Designing a nanobody against a bacterial DUF7417 domain-containing protein

The target is a bacterial DUF7417 domain-containing protein, possibly a single domain of it, with this sequence: MNQKEIGDLIDSVIDYEMGEMPADKVTPFFQQLIDSGLAWSLQGFYGRHARSLIDSGLCHMDQGRRPNLSGS

The starting binder is a nanobody, numbered sequentially along its chain: QVQLQESGGGLEQPGGSLRLSCATSGVTSDLALLGWYRQAPGKQRELVATFLGSDRIFYADFVEGRFTISRDNAKNTVYLQMNGLRPEDTAVYYCHALPDGGLGSEKSNYWGQGTQVTVSS

Predicted complex (target, then binder):
């Protein structure tokens, strides 16, 4: 993910926190957080919800796109 | 009440330097974002630099190593050191804080009043 895409994703975090994100965009948004590693940097709720989405099969971790997260 | 107070803006020549400060108060929880945005006349506000959670930092591409974000725990202050200033850096610079866990209740998204940075040509 390039710097522009990461910047846009940070702006989306603000939209999410402000309650402005449509429900059908939330899962793709969390997939982007997972792909970029931001789910784990933003901490707390974001990490827990991202894990829940992975466990339920709605999101996934892709080992081929970046260095693998060991043990997760 | 969360308050953000910026200072340090001003008029500089190209190649000059400024150090922006943002004093934070009333923050008692972890922050998901803490950093700086800017807005030039007639343009949309854009991200300059921010802390992401506890220790990760993001810089926009246009920063090109010229700006450095830092913070001082003793003073509850976040800084933006701006070097190599260019006329295109002219904007109002805003401090921004987003507390972790502010799930769209009231004002979880906090902005300062802004400080003007002007770089003459």
């Amino acid at each position: 993910m390039n710097q522009k895409e990461i910047g846009d994703l940070i702006d989306s975090v603000i939209d999410y926190e402000m309650g402005e994100m449509p429900a059908d965009k939330v899962t793709p948004f969390f997939q982007q957080l997972i792909d970029s590693g931001l789910a784990w940097s933003l901490q707390g709720f974001y990490g827990r919800h991202a894990r829940s989405l992975i466990d339920s099969g709605l999101c996934h971790m892709d080992q081929g796109r970046r260095p693998n997260l060991s043990g997760s | 009440q969360v308050q953000l107070q910026e200072s340090g803006g001003g008029l500089e020549q190209p190649g000059g330097s400024l150090r922006l400060s943002c004093a934070t108060s009333g923050v008692t929880s972890d922050l998901a974002l803490l950093g700086w945005y800017r807005q030039a006349p007639g343009k949309q506000r854009e991200l300059v630099a921010t802390f992401l959670g506890s220790d990760r930092i993001f810089y926009a591409d246009f920063v090109e190593g010229r700006f450095t974000i830092s913070r001082d725990n003793a003073k509850n202050t976040v800084y933006l050191q701006m070097n190599g200033l260019r006329p295109e850096d002219t904007a109002v610079y805003y401090c921004h804080a987003l507390p972790d866990g502010g799930l769209g209740s009231e004002k979880s998204n906090y902005w300062g009043q802004g400080t003007q940075v002007t770089v003459s040509s």

All structures and binding outcomes here are computed predictions, not experimental measurements.

What happens with L31F in the binder's CDR1, where the leucine's backbone hydrogen-bonds to target Q43? Predicted affinity is about the same, so the starting design remains the current lead. F31 makes no lasting contact with the target, which suggests that the bond is dispensable.

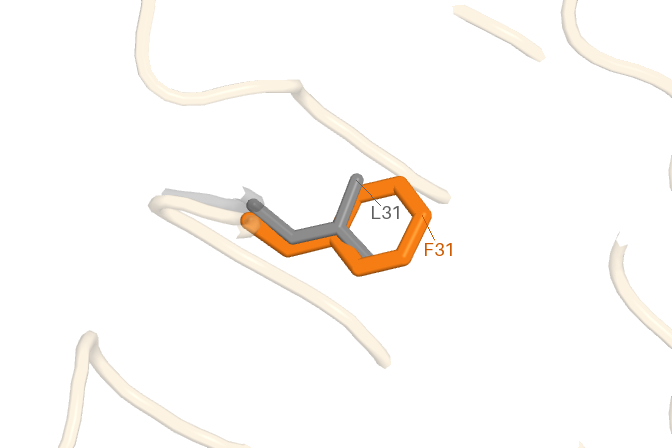
L31F, with no target residue near enough to draw; close-ups show the old side chain in gray, the new in orange and any target residues in blue. These views use one predicted model apiece and draw its polar contacts as dashes; some don't hold up in repeat predictions, and the text doesn't count them.

How does G104R fare in CDR3, where the glycine forms a backbone-to-backbone hydrogen bond with target E17? It is predicted to bind about as well and is not kept. R104 finds no stable partner, and binder L31, L33 and N109 lose contacts while T50 meets target I10. The interface seems to rearrange without net benefit.

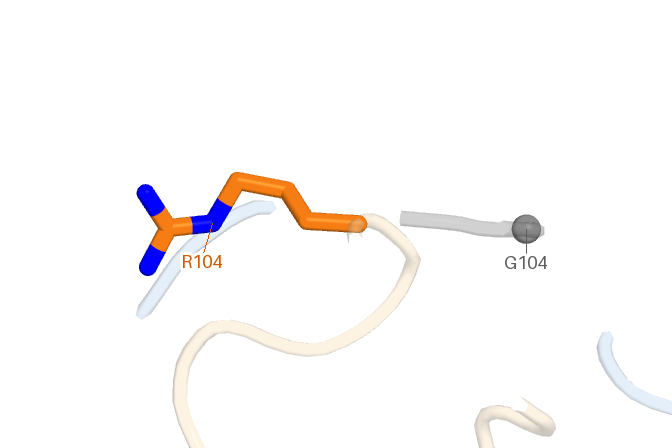
G104R, with the old binder laid onto the new pose and no target residue near enough to draw.

And S108R, at a CDR3 serine that only grazes target E17 and M18? Predicted affinity is higher, and this design becomes the current lead. R108 rests against E17, while binder L31 and D100 let go of target Q43. A long, positive side chain may suit this acidic neighbor, though no salt bridge appears.

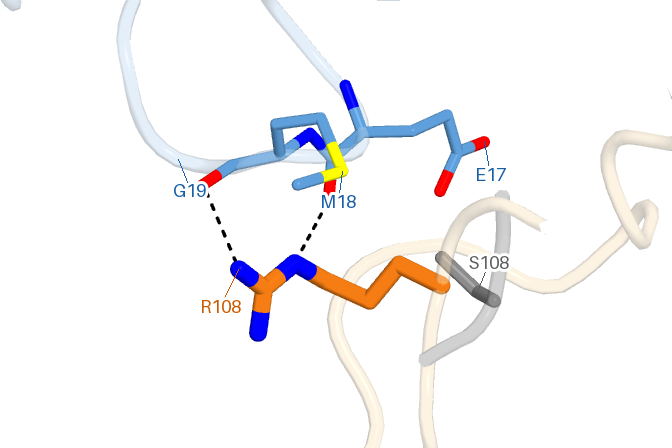
S108R with target E17, M18 and G19.

What about N109E next door, where the asparagine lies against target M18? The design is a better predicted binder and takes over as the current lead, carrying both substitutions. E109 still touches M18. Elsewhere, binder R56 gains a hydrogen bond to the backbone of target S36, the backbone of binder G101 gains one to target E17, and binder Y37 loses its bond to target D11. Any benefit may therefore be indirect.

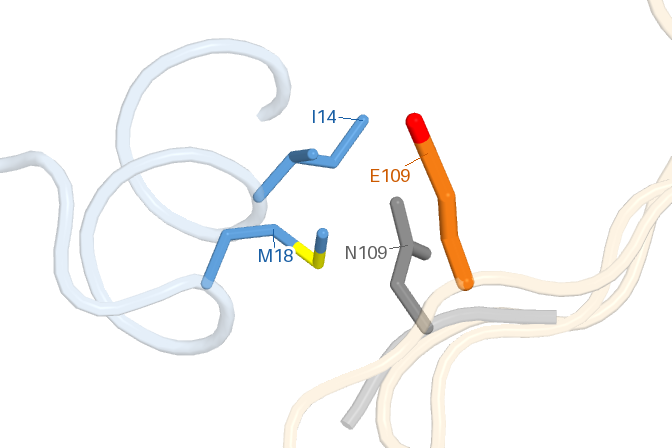
N109E with target I14 and M18.

How does F58L do in CDR2, where the ring covers target Q3, I6, G7 and I10? It is predicted to bind far worse and is dropped. L58 reaches only I10, and the backbone of binder Y59 loses its hydrogen bond to Q3. Leucine is hydrophobic too, but probably lacks the breadth to cover this helix face, where the tiny G7 leaves room for a flat ring.

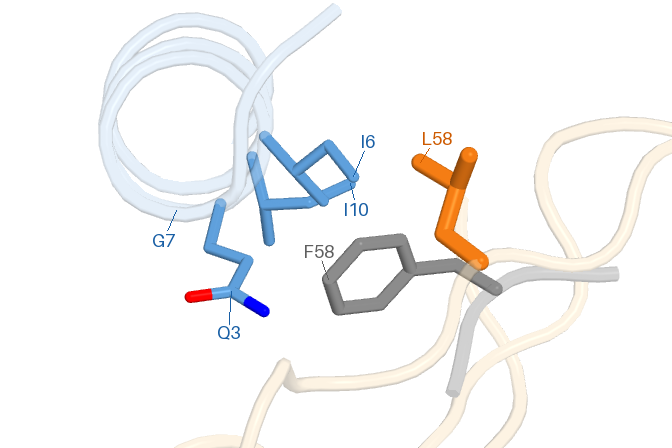
F58L with target Q3, I6, G7 and I10.

What follows from D100Y in CDR3, where the aspartate sits near the like charge of target E17? Predicted affinity is far higher, and the substitution joins the other two in the current lead. Y100 nestles against target E17, L42, Q43 and Y46 and hydrogen-bonds to the Q43 backbone. Binder S54 and D55 also gain hydrogen bonds to target S41. The tyrosine likely both relieves a repulsion and fills a partly hydrophobic site.

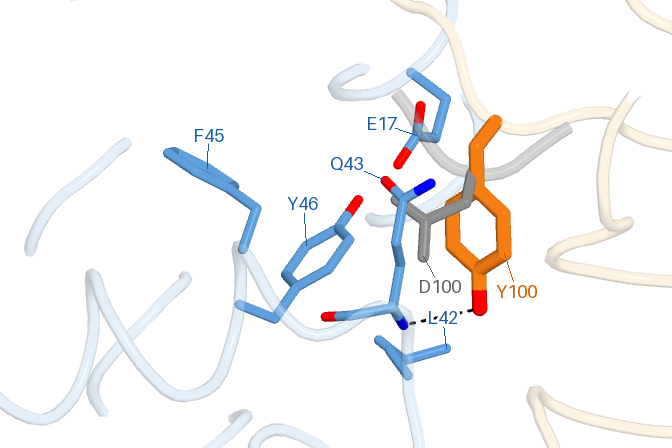
D100Y with target E17, L42, Q43, F45 and Y46.

What does G101H do, given that this glycine's backbone hydrogen-bonds to target E17? Predicted affinity holds level, and the glycine stays. H101 keeps that bond and adds one to the E17 backbone, while binder K107 meets target G19. Extra polar contacts may earn little when they merely replace bonds to water.

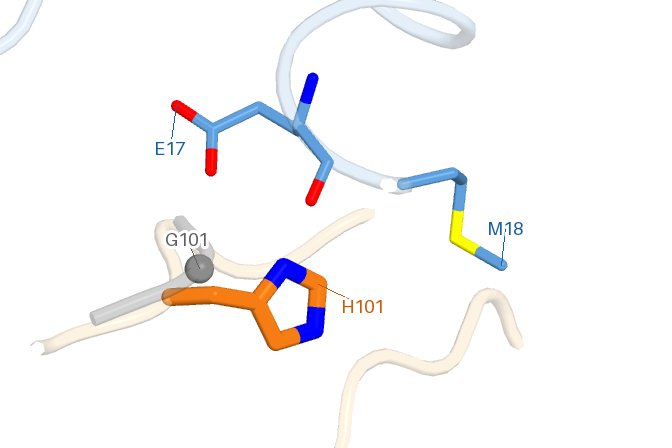
G101H with target E17 and M18.

How does Y100L compare, replacing the ring that touches target E17, L42, Q43 and Y46? It is a poorer predicted binder, so tyrosine is retained. L100 touches only Y46, and the bonds from binder S54 and D55 to target S41 disappear. Leucine also avoids the charge repulsion, so tyrosine's reach and hydrogen bonding appear to add something of their own.

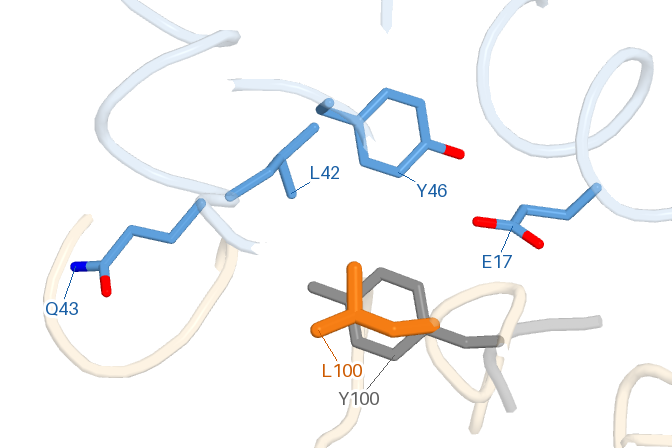
Y100L with target E17, L42, Q43 and Y46.

What if R108S restores the original serine, now that the arginine only brushes target M18? The design is predicted to bind about equally well, and the current lead keeps R108. S108 brushes M18 just as lightly. The arginine's earlier advantage apparently depended on its surroundings, which have since changed at binder positions 100 and 109.

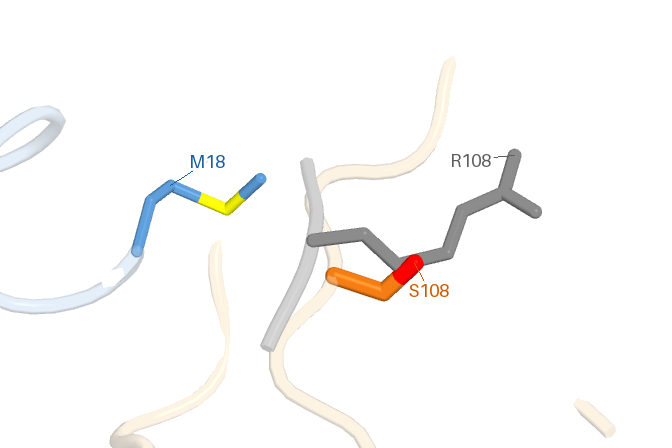
R108S with target M18.

What comes of L52W in CDR2, where the leucine sits against target I10 and L38? Predicted affinity is far lower, and the substitution is discarded. W52 keeps both neighbors and adds target I6, while binder R56 gains a hydrogen bond to target S41. These contacts do not explain the drop, though the bulky ring may strain a fit that suits leucine.

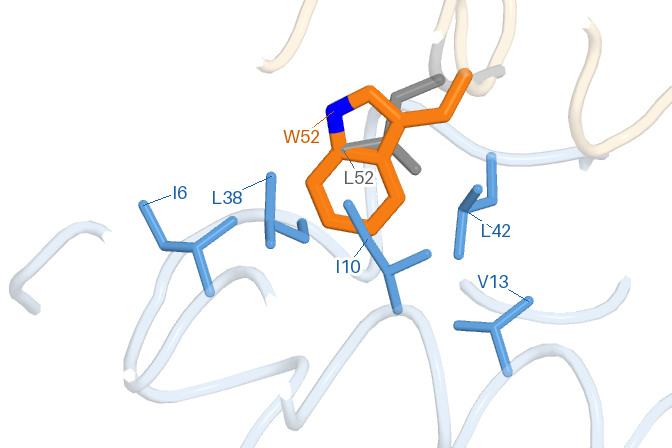
L52W with target I6, I10, V13, L38 and L42.

And H96I, at a CDR3 histidine that hardly reaches target I14? It scores below the current lead in the prediction and is set aside. I96 does settle against I14, and new contacts include a salt bridge from binder K107 to target E20. However, binder L98 loses target V13 and binder E109 loses target M18. A closer local fit may be shifting the rest of the loop unfavorably.

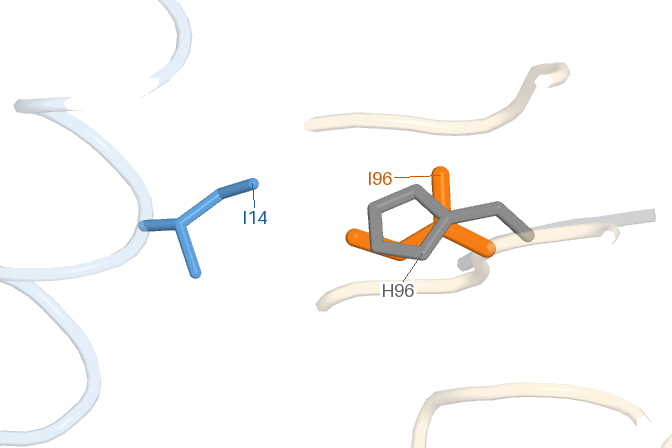
H96I with target I14.

Does K107R matter, at a CDR3 lysine lying along target M18? Predicted affinity is essentially unchanged, so lysine stays. R107 keeps the M18 contact and adds a hydrogen bond to the backbone of target E17. Either long, positive side chain seems adequate.

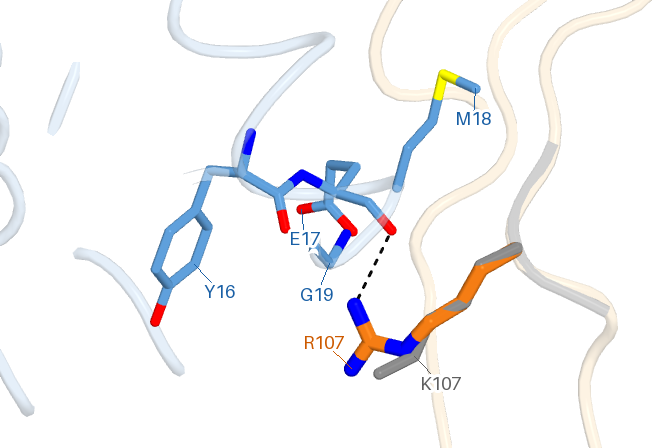
K107R with target Y16, E17, M18 and G19.

What about R56N in CDR2, where the arginine touches target L38 and hydrogen-bonds to the backbone of target S36? It is a comparable predicted binder and is not adopted. N56 still touches L38 but bonds to target S41 instead. Binder L47 and L52 lose target I10 as T50 gains it, among other shifts. These exchanges may roughly cancel, and the positive charge looks unnecessary.

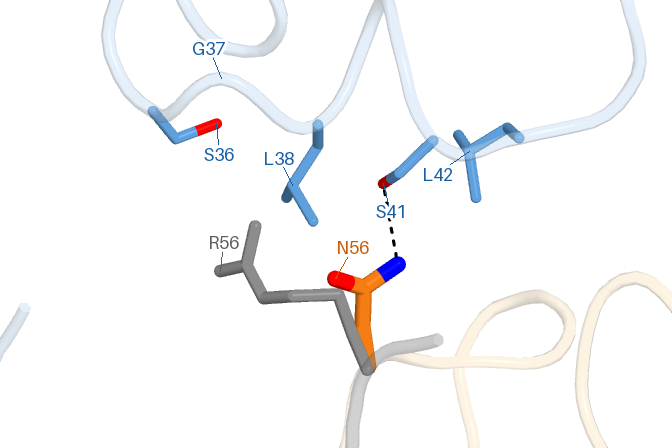
R56N with target S36, G37, L38, S41 and L42.

How does G53S turn out, at a CDR2 glycine that just skims target S41 and L42? The design is predicted to bind worse, and glycine is retained. S53 touches L42 and hydrogen-bonds to the S41 backbone, but binder S54 and D55 lose their bonds to S41. The loop may need glycine's small size or backbone freedom to sit well here.

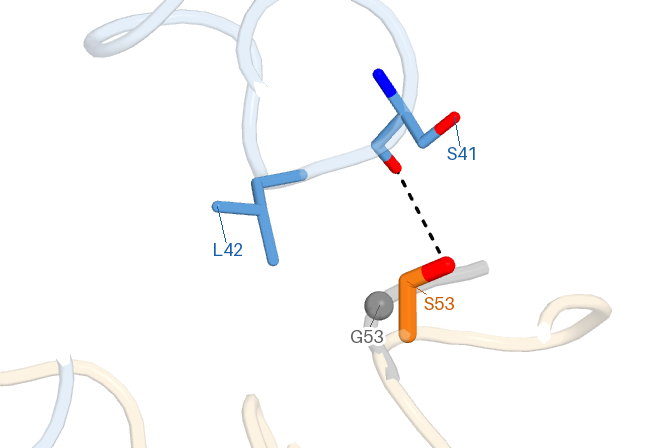
G53S with target S41 and L42.

What is the effect of D55T, where the aspartate hydrogen-bonds to target S41? Predicted affinity stays about level, and so the current lead stands. T55 has no persistent target contact, and binder S54 loses its backbone-to-backbone bond with S41. These bonds thus seem expendable, and their loss alone probably does not explain G53S.

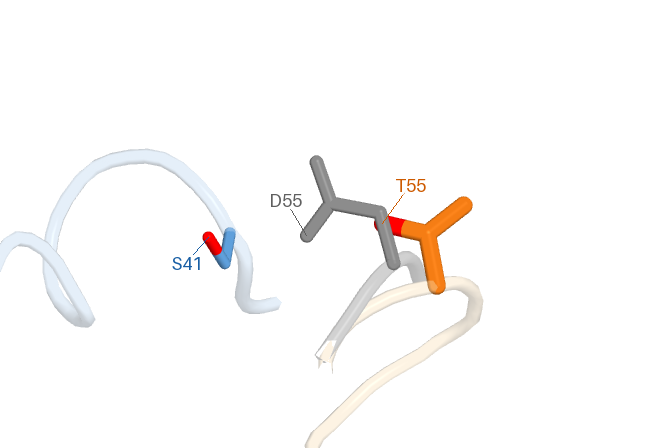
D55T with target S41.

How does F58Y fare, adding a hydroxyl to the ring over target Q3, I6, G7 and I10? It is predicted to bind on a par with the current lead, which keeps phenylalanine. Y58 preserves all those contacts and hydrogen-bonds to the Q3 backbone. Taken with F58L, this suggests that the aromatic ring is what counts.

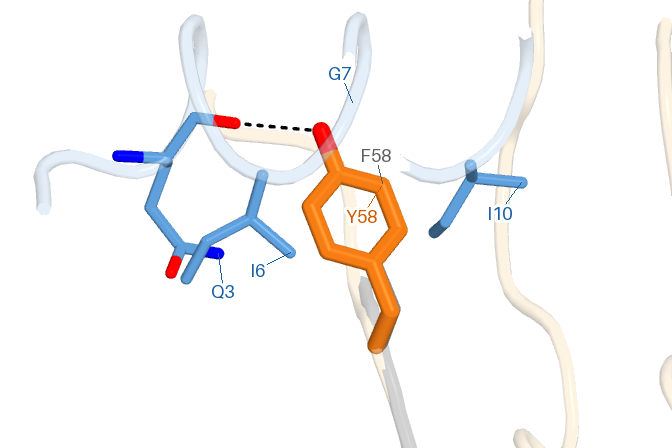
F58Y with target Q3, I6, G7 and I10.

And D55S, at the same aspartate that bonds to target S41? Predicted affinity is much the same, and the substitution is left out. Like threonine, S55 does not hold on to the target, and binder S54 again loses its backbone-to-backbone bond with S41. This position appears to tolerate different small polar residues.

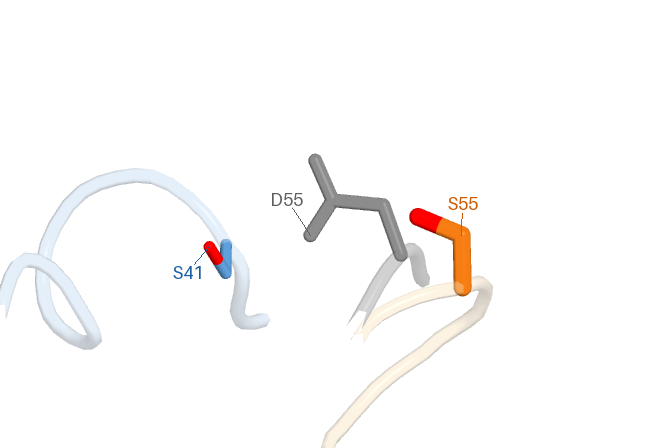
D55S with target S41.

What happens with L98Y in CDR3, where the leucine sits among target V13, I14 and E17? The design is a far poorer predicted binder and is rejected. The model cannot place it reliably on the target, so there are no new contacts to trust. Tyrosine may simply be too large for this spot against the helix.

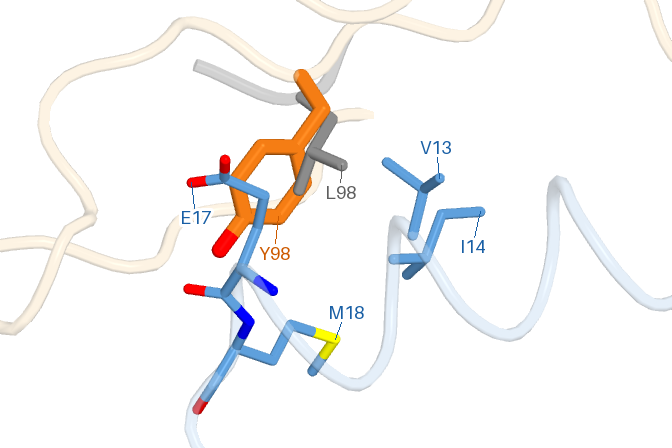
L98Y with target V13, I14, E17 and M18.

What does R108K change, at the arginine that lightly brushes target M18? Predicted affinity is similar, and arginine stays. K108 makes no sustained contact with the target. With serine, lysine and arginine all comparable in this background, the position seems to contribute little.

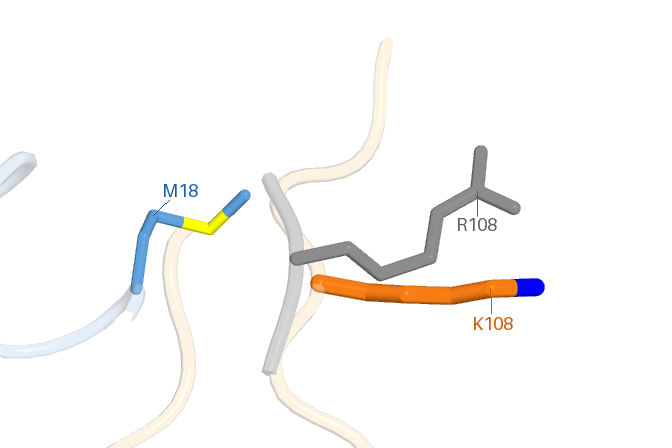
R108K with target M18.

The best design overall carries D100Y, S108R and N109E. It is predicted to bind far better than the starting nanobody, and its interface is modelled with confidence.

Its sequence is: QVQLQESGGGLEQPGGSLRLSCATSGVTSDLALLGWYRQAPGKQRELVATFLGSDRIFYADFVEGRFTISRDNAKNTVYLQMNGLRPEDTAVYYCHALPYGGLGSEKREYWGQGTQVTVSS

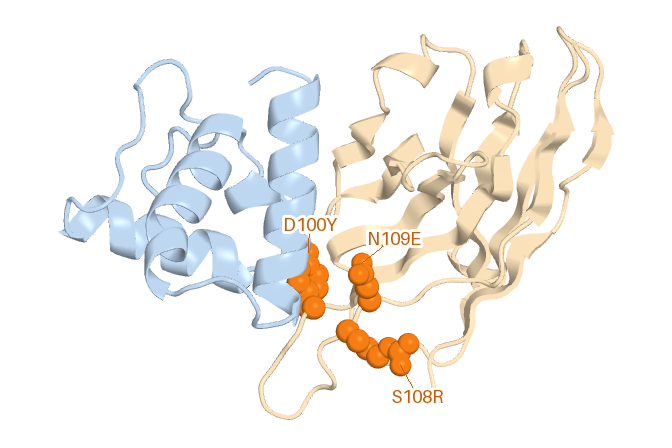
The whole final complex, with the target in pale blue, the binder in pale orange and the side chains that differ from the start as orange spheres.

The predictions favor a binder that covers the target's helical surface from Q3 to M18, along with the nearby patch from L38 to Y46, using well-sized hydrophobic and aromatic side chains. Binder position 58 wants an aromatic ring, phenylalanine or tyrosine, over target Q3, I6, G7 and I10. Binder position 100 does best, among the residues tried, with tyrosine against target E17, L42, Q43 and Y46. Leucine suits binder position 52, against target I10 and L38, and position 98, against target V13, I14 and E17. Glycine is preferred to serine at binder position 53, histidine to isoleucine at 96, and glutamate to asparagine at 109, though the reasons are less clear.

The predictions disfavor large rings at binder positions 52 and 98, leucine in place of the ring at 58 or 100, and aspartate at 100 beside target E17. Binder positions 31, 55, 56, 101, 104 and 107 tolerate the substitutions tried, as does 108 once Y100 and E109 are present. An extra hydrogen bond around the rim brings little predicted benefit, and fitting the central side chains to the target appears to matter much more.